# Single swaps in a nanobody directed at an Agathobacter response regulator

The starting design is a nanobody (VHH) modelled against a response regulator from Agathobacter, or possibly one domain of that protein. All structures and outcomes here are computed predictions, untested by experiment.

Target sequence: MRVLNIEDDTFKHNDICKALSGCGIKDIEWSNNLADGWKQIKNSIDSNNPYDLIITDMYYPDEPGGREEQSGDVLIDRVIKNKITIPVILCSSVNLKYPEIYGCVYYSRERNWEADMQKLVNSLVAG

Starting nanobody: EVQLVESGGGLVQPGGSLRLSCAASGRTDSTFRMGWFRQAPGKGRELVASIFVGIGIAYYPDSVEGRFTISRDNAKRMVYLQMNSLRAEDTAVYYCAARGVESYGGEYDYWGQGTQVTVSS

Here is the predicted structure of the unmutated complex.
Amino acid sequence: MRVLNIEDDTFKHNDICKALSGCGIKDIEWSNNLADGWKQIKNSIDSNNPYDLIITDMYYPDEPGGREEQSGDVLIDRVIKNKITIPVILCSSVNLKYPEIYGCVYYSRERNWEADMQKLVNSLVAG
Amino acid sequence: EVQLVESGGGLVQPGGSLRLSCAASGRTDSTFRMGWFRQAPGKGRELVASIFVGIGIAYYPDSVEGRFTISRDNAKRMVYLQMNSLRAEDTAVYYCAARGVESYGGEYDYWGQGTQVTVSS
Repeated sequence: MRVLNIEDDTFKHNDICKALSGCGIKDIEWSNNLADGWKQIKNSIDSNNPYDLIITDMYYPDEPGGREEQSGDVLIDRVIKNKITIPVILCSSVNLKYPEIYGCVYYSRERNWEADMQKLVNSLVAG
Repeated sequence: EVQLVESGGGLVQPGGSLRLSCAASGRTDSTFRMGWFRQAPGKGRELVASIFVGIGIAYYPDSVEGRFTISRDNAKRMVYLQMNSLRAEDTAVYYCAARGVESYGGEYDYWGQGTQVTVSS
């Protein structure tokens, strides 16, 4: 399962990788900004080897080395408007509902957010 | 170990239709995505459709979008490819393929033997 995680926090990225490893996922790519993440998504589609899953935060830079913006909204809007069928999980430190995407995970060190993530991933396998 | 068997290939006129079938057997419990690939003489193997087994979401490259439909029947362990408005360039051997959660680089782990589709007047 080919996963793209768009996240500018290295520790949160590593936590997400550990949770996904518990599902047997080995192929996790990382982007820390919108421009690179979007380019990776487009390149995957253009090569007929799309990502199977996109995990995004809400806040990360628009460009490499930029300040944090609400780039998760922009990414999701582009996925929807371009009719990209790759499942999207929003993994945010804010408890958000986002009915237009596959799922949301409320990321908090005080919660078992790993179980929520793993449940969403496991539903992609089970029929 | 997963075994895949394709059927439904044949000769069809331009503008015609065919339905391909893929029967899956063996250990399919880790398989999350199935797809159809084709290979024309002297060309590489290319994806024409894929589907998430669990959630039924399909992917199509631009060359076949609107003409081909992938579907699944999980109770029968079947995947289908409905091909409409066929063109001469759709002439190829069509392969069913499957991949599991632990796959890397988008590689498909299991392949059928293929079924010939020929589009000619």

Residues are numbered sequentially along each chain, without an antibody numbering scheme. The nanobody covers a site made mostly of loops, together with both ends of the target chain. F32 in CDR1, F52 in CDR2 and the arginines R33 and R99 gather around target D52. CDR2 also reaches target T85, P87 and L124, while CDR3 runs past target M1 and G24 to D27.

Each step makes one swap in the template, the best design so far, and is judged against it.

## E102H

E102H ranks about level with the template. In CDR3, the glutamate lies against target G24 and K26 and forms a salt bridge with the lysine, whereas histidine only grazes them. The bridge therefore seems to contribute little, and the swap is not kept.

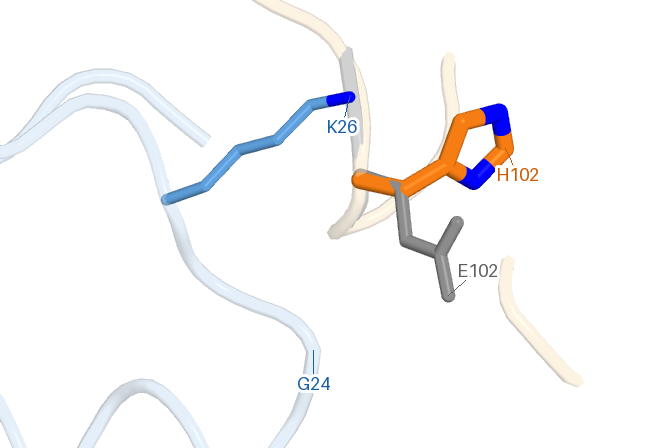
E102H beside target G24 and K26, with the old side chain in gray, the new one in orange and target residues in blue. Each close-up shows one of several predicted models, with close polar atoms joined by dashes; some don't hold up in repeat predictions, and the text doesn't count them.

## F32L

F32L leaves predicted binding essentially unchanged. Leucine retains the phenylalanine's contacts with target M1, D52 and V125 and adds L124, while binder V101 and E102 lose touch with target G24. An aliphatic side chain apparently serves as well as the ring. The template keeps F32.

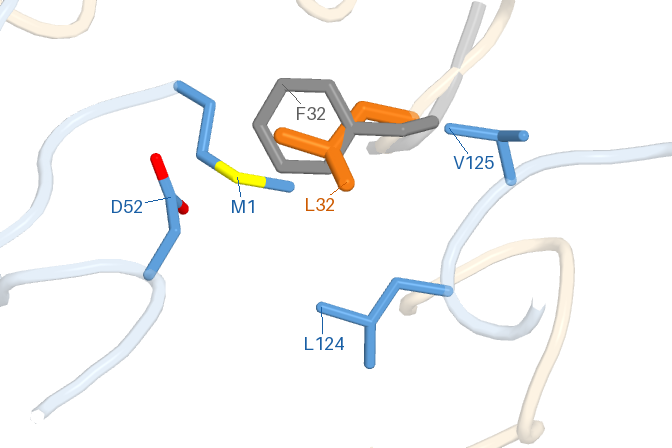
F32L with target M1, D52, L124 and V125.

## R33L

R33L ranks far worse. This CDR1 arginine forms a salt bridge with target D52, and with leucine the nanobody cannot be placed reliably. Leucine offers a carboxylate neither charge nor hydrogen bonds, which probably explains the drop.

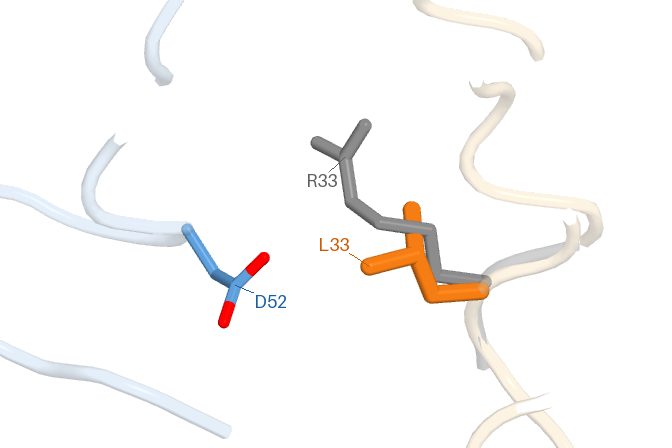
R33L laid onto the template's pose, near target D52.

## R99M

R99M is a much poorer predicted binder. R99 reaches target D52 from CDR3 to form its own salt bridge. Methionine is long and flexible but neutral, and it yields no dependable binding arrangement, suggesting that bulk cannot stand in for this interaction.

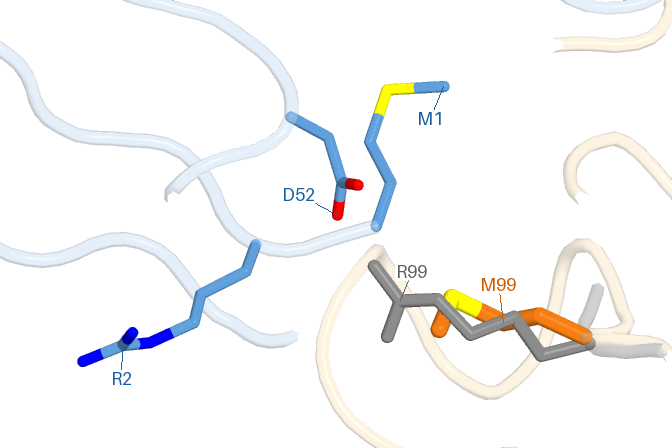
R99M overlaid on the template's pose, with target M1, R2 and D52.

## R99K

R99K also ranks far below the template. Lysine preserves the positive charge, yet the bridge to target D52 disappears and no lasting contact replaces it. The nanobody shifts, costing binder Y59 its contacts with target N48 and P50, and binder S103 a hydrogen bond to M1. The position seems to need arginine's reach and flat, hydrogen-bonding guanidinium group as well as its charge.

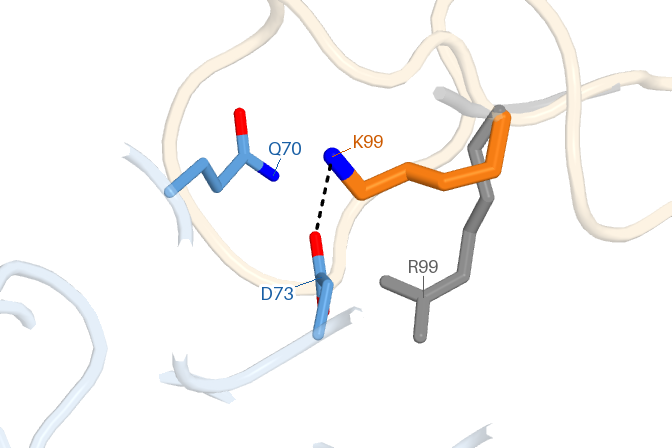
R99K with the old binder laid onto the new pose, showing target Q70 and D73.

## R99S

R99S is predicted to bind much more weakly. Serine is polar but presumably too short to reach target D52, and the nanobody's placement becomes uncertain. As with methionine and lysine, the likely cause is loss of the arginine's bridge, so R99 stays.

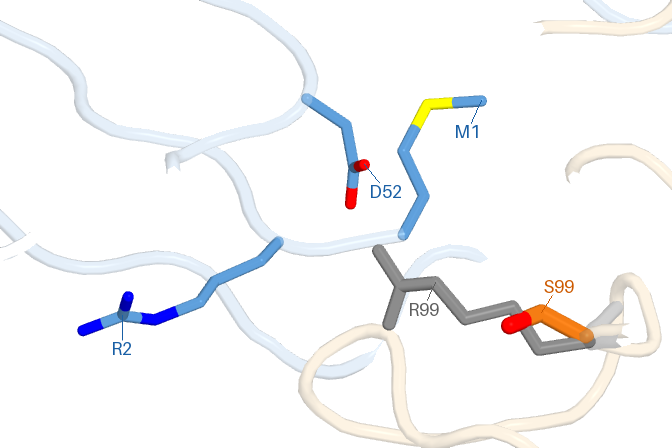
R99S placed on the template's pose, near target M1, R2 and D52.

## I55R

I55R ranks much lower. The CDR2 isoleucine rests against L124 in a target helix, and the arginine variant finds no convincing fit. A long, charged side chain is plausibly ill suited to this nonpolar contact.

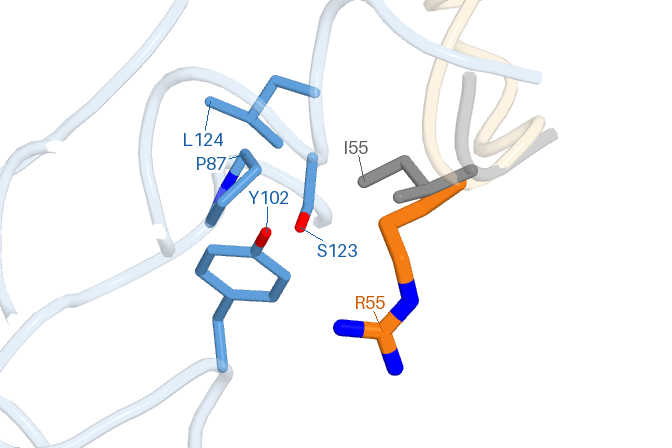
I55R laid onto the template's pose, among target P87, Y102, S123 and L124.

## S30G

S30G is a better predicted binder and becomes the template. The CDR1 serine only brushes target V125, and glycine makes no consistent contact. Elsewhere, framework L47 gains a backbone hydrogen bond to target N48 and framework P61 settles against the same residue, while binder G54 loses its backbone bond to L124. Glycine's flexibility may let the nanobody seat itself differently, though the contacts at position 30 do not explain the gain.

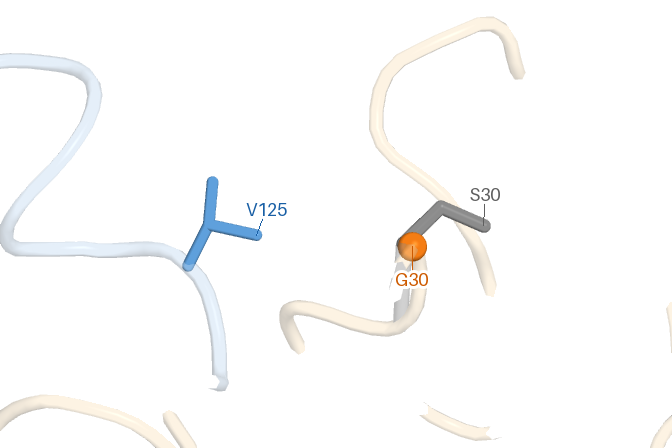
S30G beside target V125.

## S103N

With S103N, the design ranks far worse. Both residues pair their backbone with that of target M1, but asparagine lacks the serine's additional hydrogen bond to the M1 backbone. Binder L47 and P61 also release target N48, and binder A58 loses its bond to T85, although G54 regains its bond to L124. The small hydroxyl probably helps position CDR3 in a way the larger amide cannot.

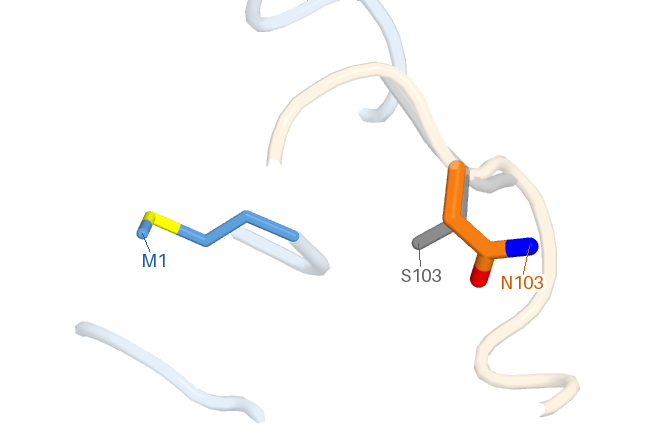
S103N next to target M1.

## F52E

F52E is a far poorer predicted binder. The CDR2 ring lies against target D52, P87 and L124, whereas the glutamate variant has no well-defined position on the target. The swap removes nonpolar surface and would put a negative charge near the target's aspartate, and either could be responsible.

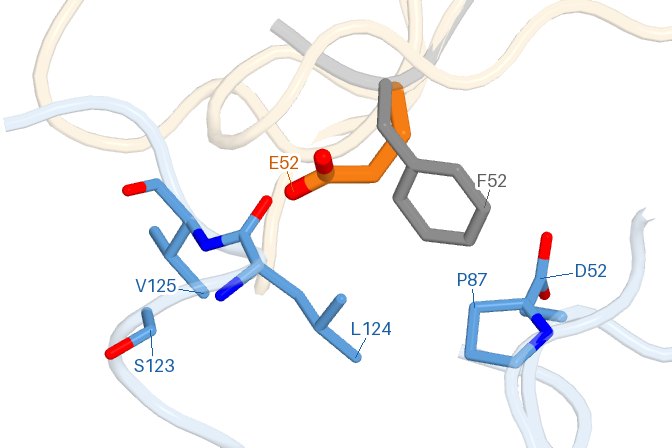
F52E overlaid on the template's pose, with target D52, P87, S123, L124 and V125.

## I57L

I57L makes no appreciable difference to the ranking. In CDR2, leucine keeps the isoleucine's contact with target T85 and adds P87, and the backbone bond from binder G54 to target L124 returns. Either hydrophobic shape appears adequate, and the template retains I57.

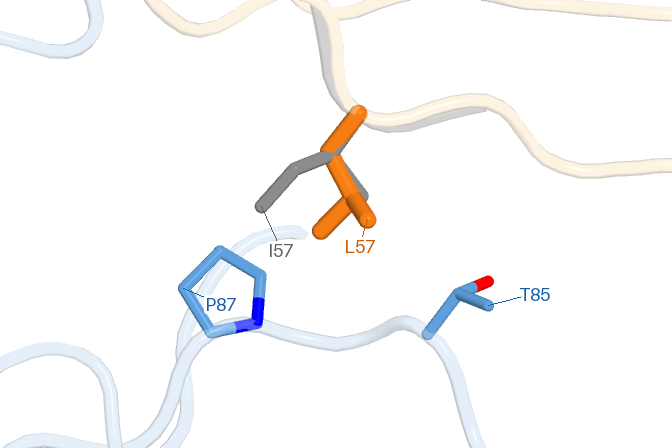
I57L against target T85 and P87.

## I55R in the S30G template

In this background, I55R is again predicted to bind far more weakly. The isoleucine now touches target Y102 as well as L124, and arginine once more leaves the complex without a reliable arrangement. The repetition supports a preference for nonpolar side chains here.

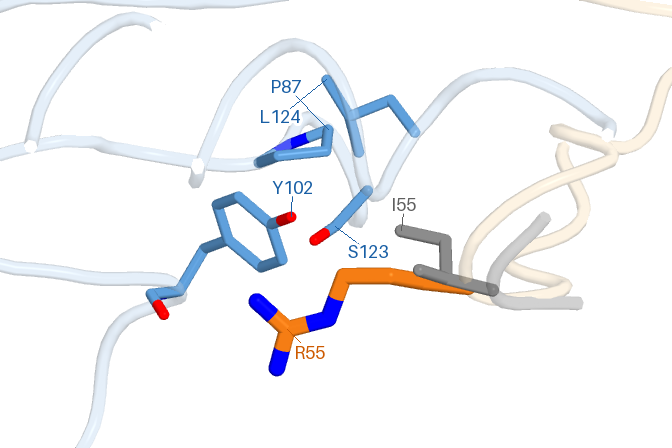
I55R laid onto the S30G template's pose, near target P87, Y102, S123 and L124.

## F32L in the S30G template

F32L ranks on a par with the template and is not adopted. Leucine again adds target L124 to the contacts with M1, D52 and V125. Binder G30 and G54 gain backbone bonds to target A126 and L124, respectively, while binder L47 loses its bond to N48 and binder E102 separates from K26. These changes may offset one another, and the K26 salt bridge again looks dispensable.

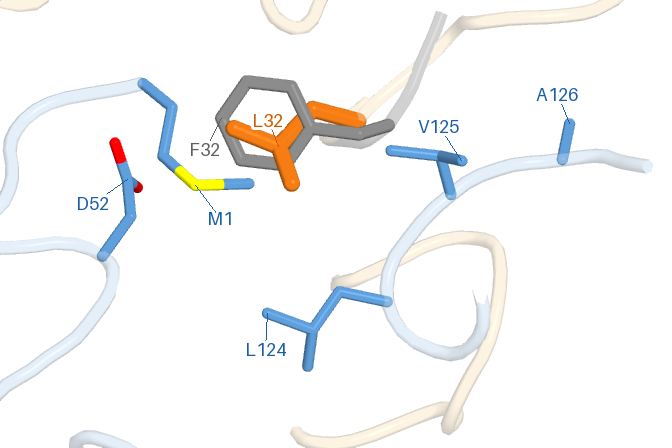
F32L in the S30G template, with target M1, D52, L124, V125 and A126.

## G54R

G54R is predicted to bind more tightly, so it joins S30G in the template. The CDR2 glycine only skims target S123 to A126. Arginine lies along V125 and hydrogen-bonds to its backbone, although binder V53 loses contact with A126. The end of the target chain probably leaves room for a long hydrogen-bond donor, which the neighbouring position 55 does not appear to accommodate.

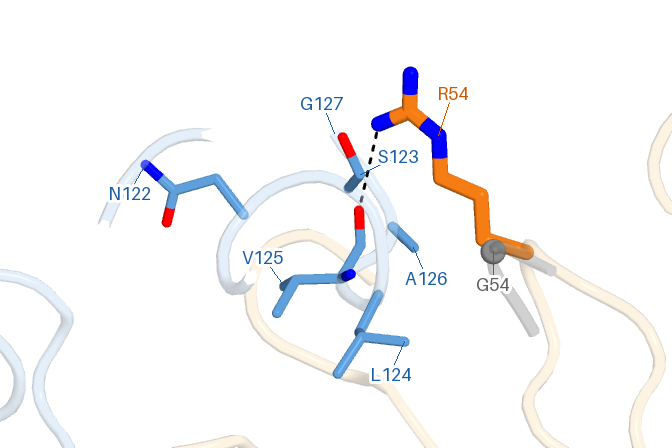
G54R alongside target residues N122 to G127.

## D29E

D29E ranks much the same as the template and is set aside. The CDR1 aspartate makes only glancing contact with target A126, and the longer glutamate is similarly marginal at A126 and G127. Extra length at this edge seems to gain nothing.

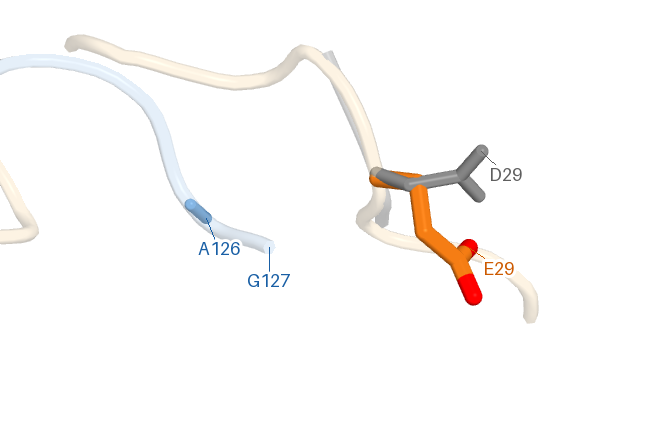
D29E near target A126 and G127.

## I55V

I55V is a comparable predicted binder, so I55 remains. Valine keeps the contact with target L124. Binder R54 gains a backbone-directed hydrogen bond and contact with target A126 but no longer lies against V125, and binder T31 loses its backbone bond to A126. Read with I55R, this suggests that a smaller side chain is tolerated if it stays nonpolar.

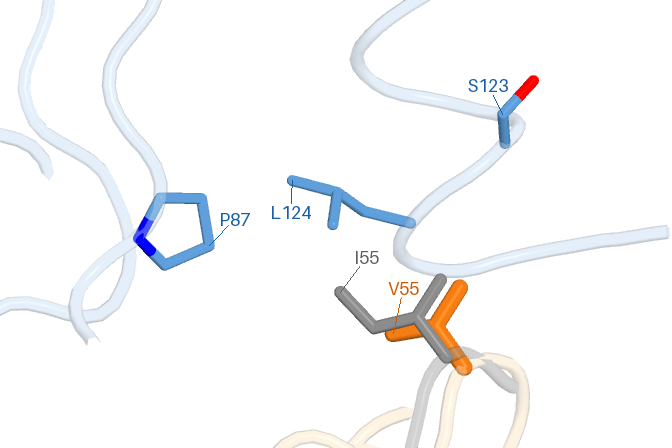
I55V with target P87, S123 and L124.

## Y104T

Y104T ranks neither higher nor lower and is not carried forward. Threonine touches target K26 and D27 just as the CDR3 tyrosine does, so the aromatic ring appears unnecessary.

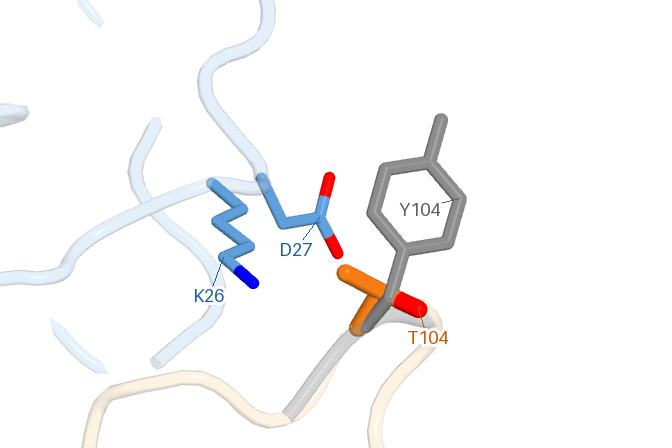
Y104T beside target K26 and D27.

## F32K

F32K ranks far lower than the template. In place of the phenylalanine's contacts with target M1, D52 and V125, lysine forms salt bridges with target D73 and D77 as the nanobody adopts a different orientation. Since leucine is tolerated, the likely problem is a charge in a largely hydrophobic spot, and the new bridges do not compensate.

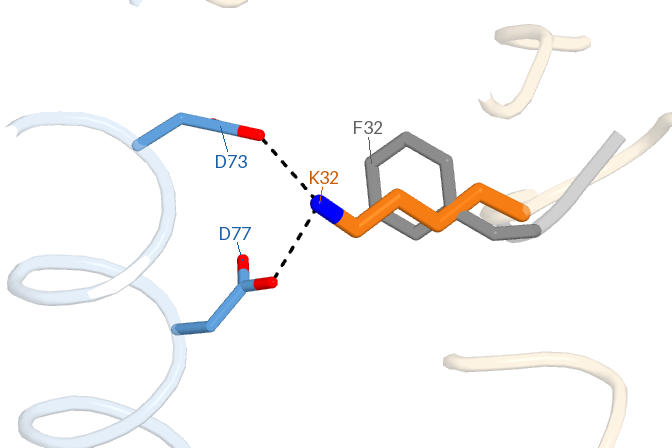
F32K with the old binder laid onto the new pose, showing target D73 and D77.

## The final design and what the target favors

The best design overall is S30G+G54R. It ranks far better than the start, and its interface is predicted with confidence.

Final nanobody: EVQLVESGGGLVQPGGSLRLSCAASGRTDGTFRMGWFRQAPGKGRELVASIFVRIGIAYYPDSVEGRFTISRDNAKRMVYLQMNSLRAEDTAVYYCAARGVESYGGEYDYWGQGTQVTVSS

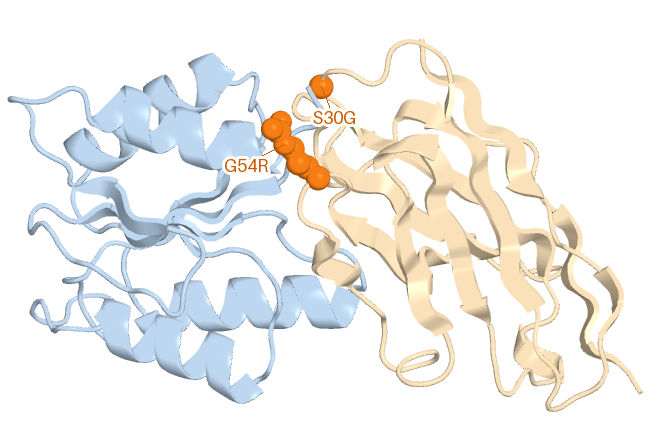
The final complex, with the target in pale blue, the binder in pale orange and side chains that differ from the start as orange spheres.

The predictions favor an interface centred on target D52, with arginine at both binder positions 33 and 99. Around this pair they favor nonpolar side chains: phenylalanine or leucine at 32, phenylalanine at 52, isoleucine or valine at 55, and isoleucine or leucine at 57. These cover target M1, T85, P87, L124 and V125.

The modelled interface also benefits from serine at binder position 103 and arginine at 54, both bonding to backbone near the ends of the target chain, and from glycine at 30. Positions 29, 102 and 104 tolerate the swaps tried but gain nothing from them. The changes to avoid, on these predictions, are replacing R33 or R99 (even with lysine at 99), introducing charge at 32, 52 or 55, and enlarging S103 to asparagine.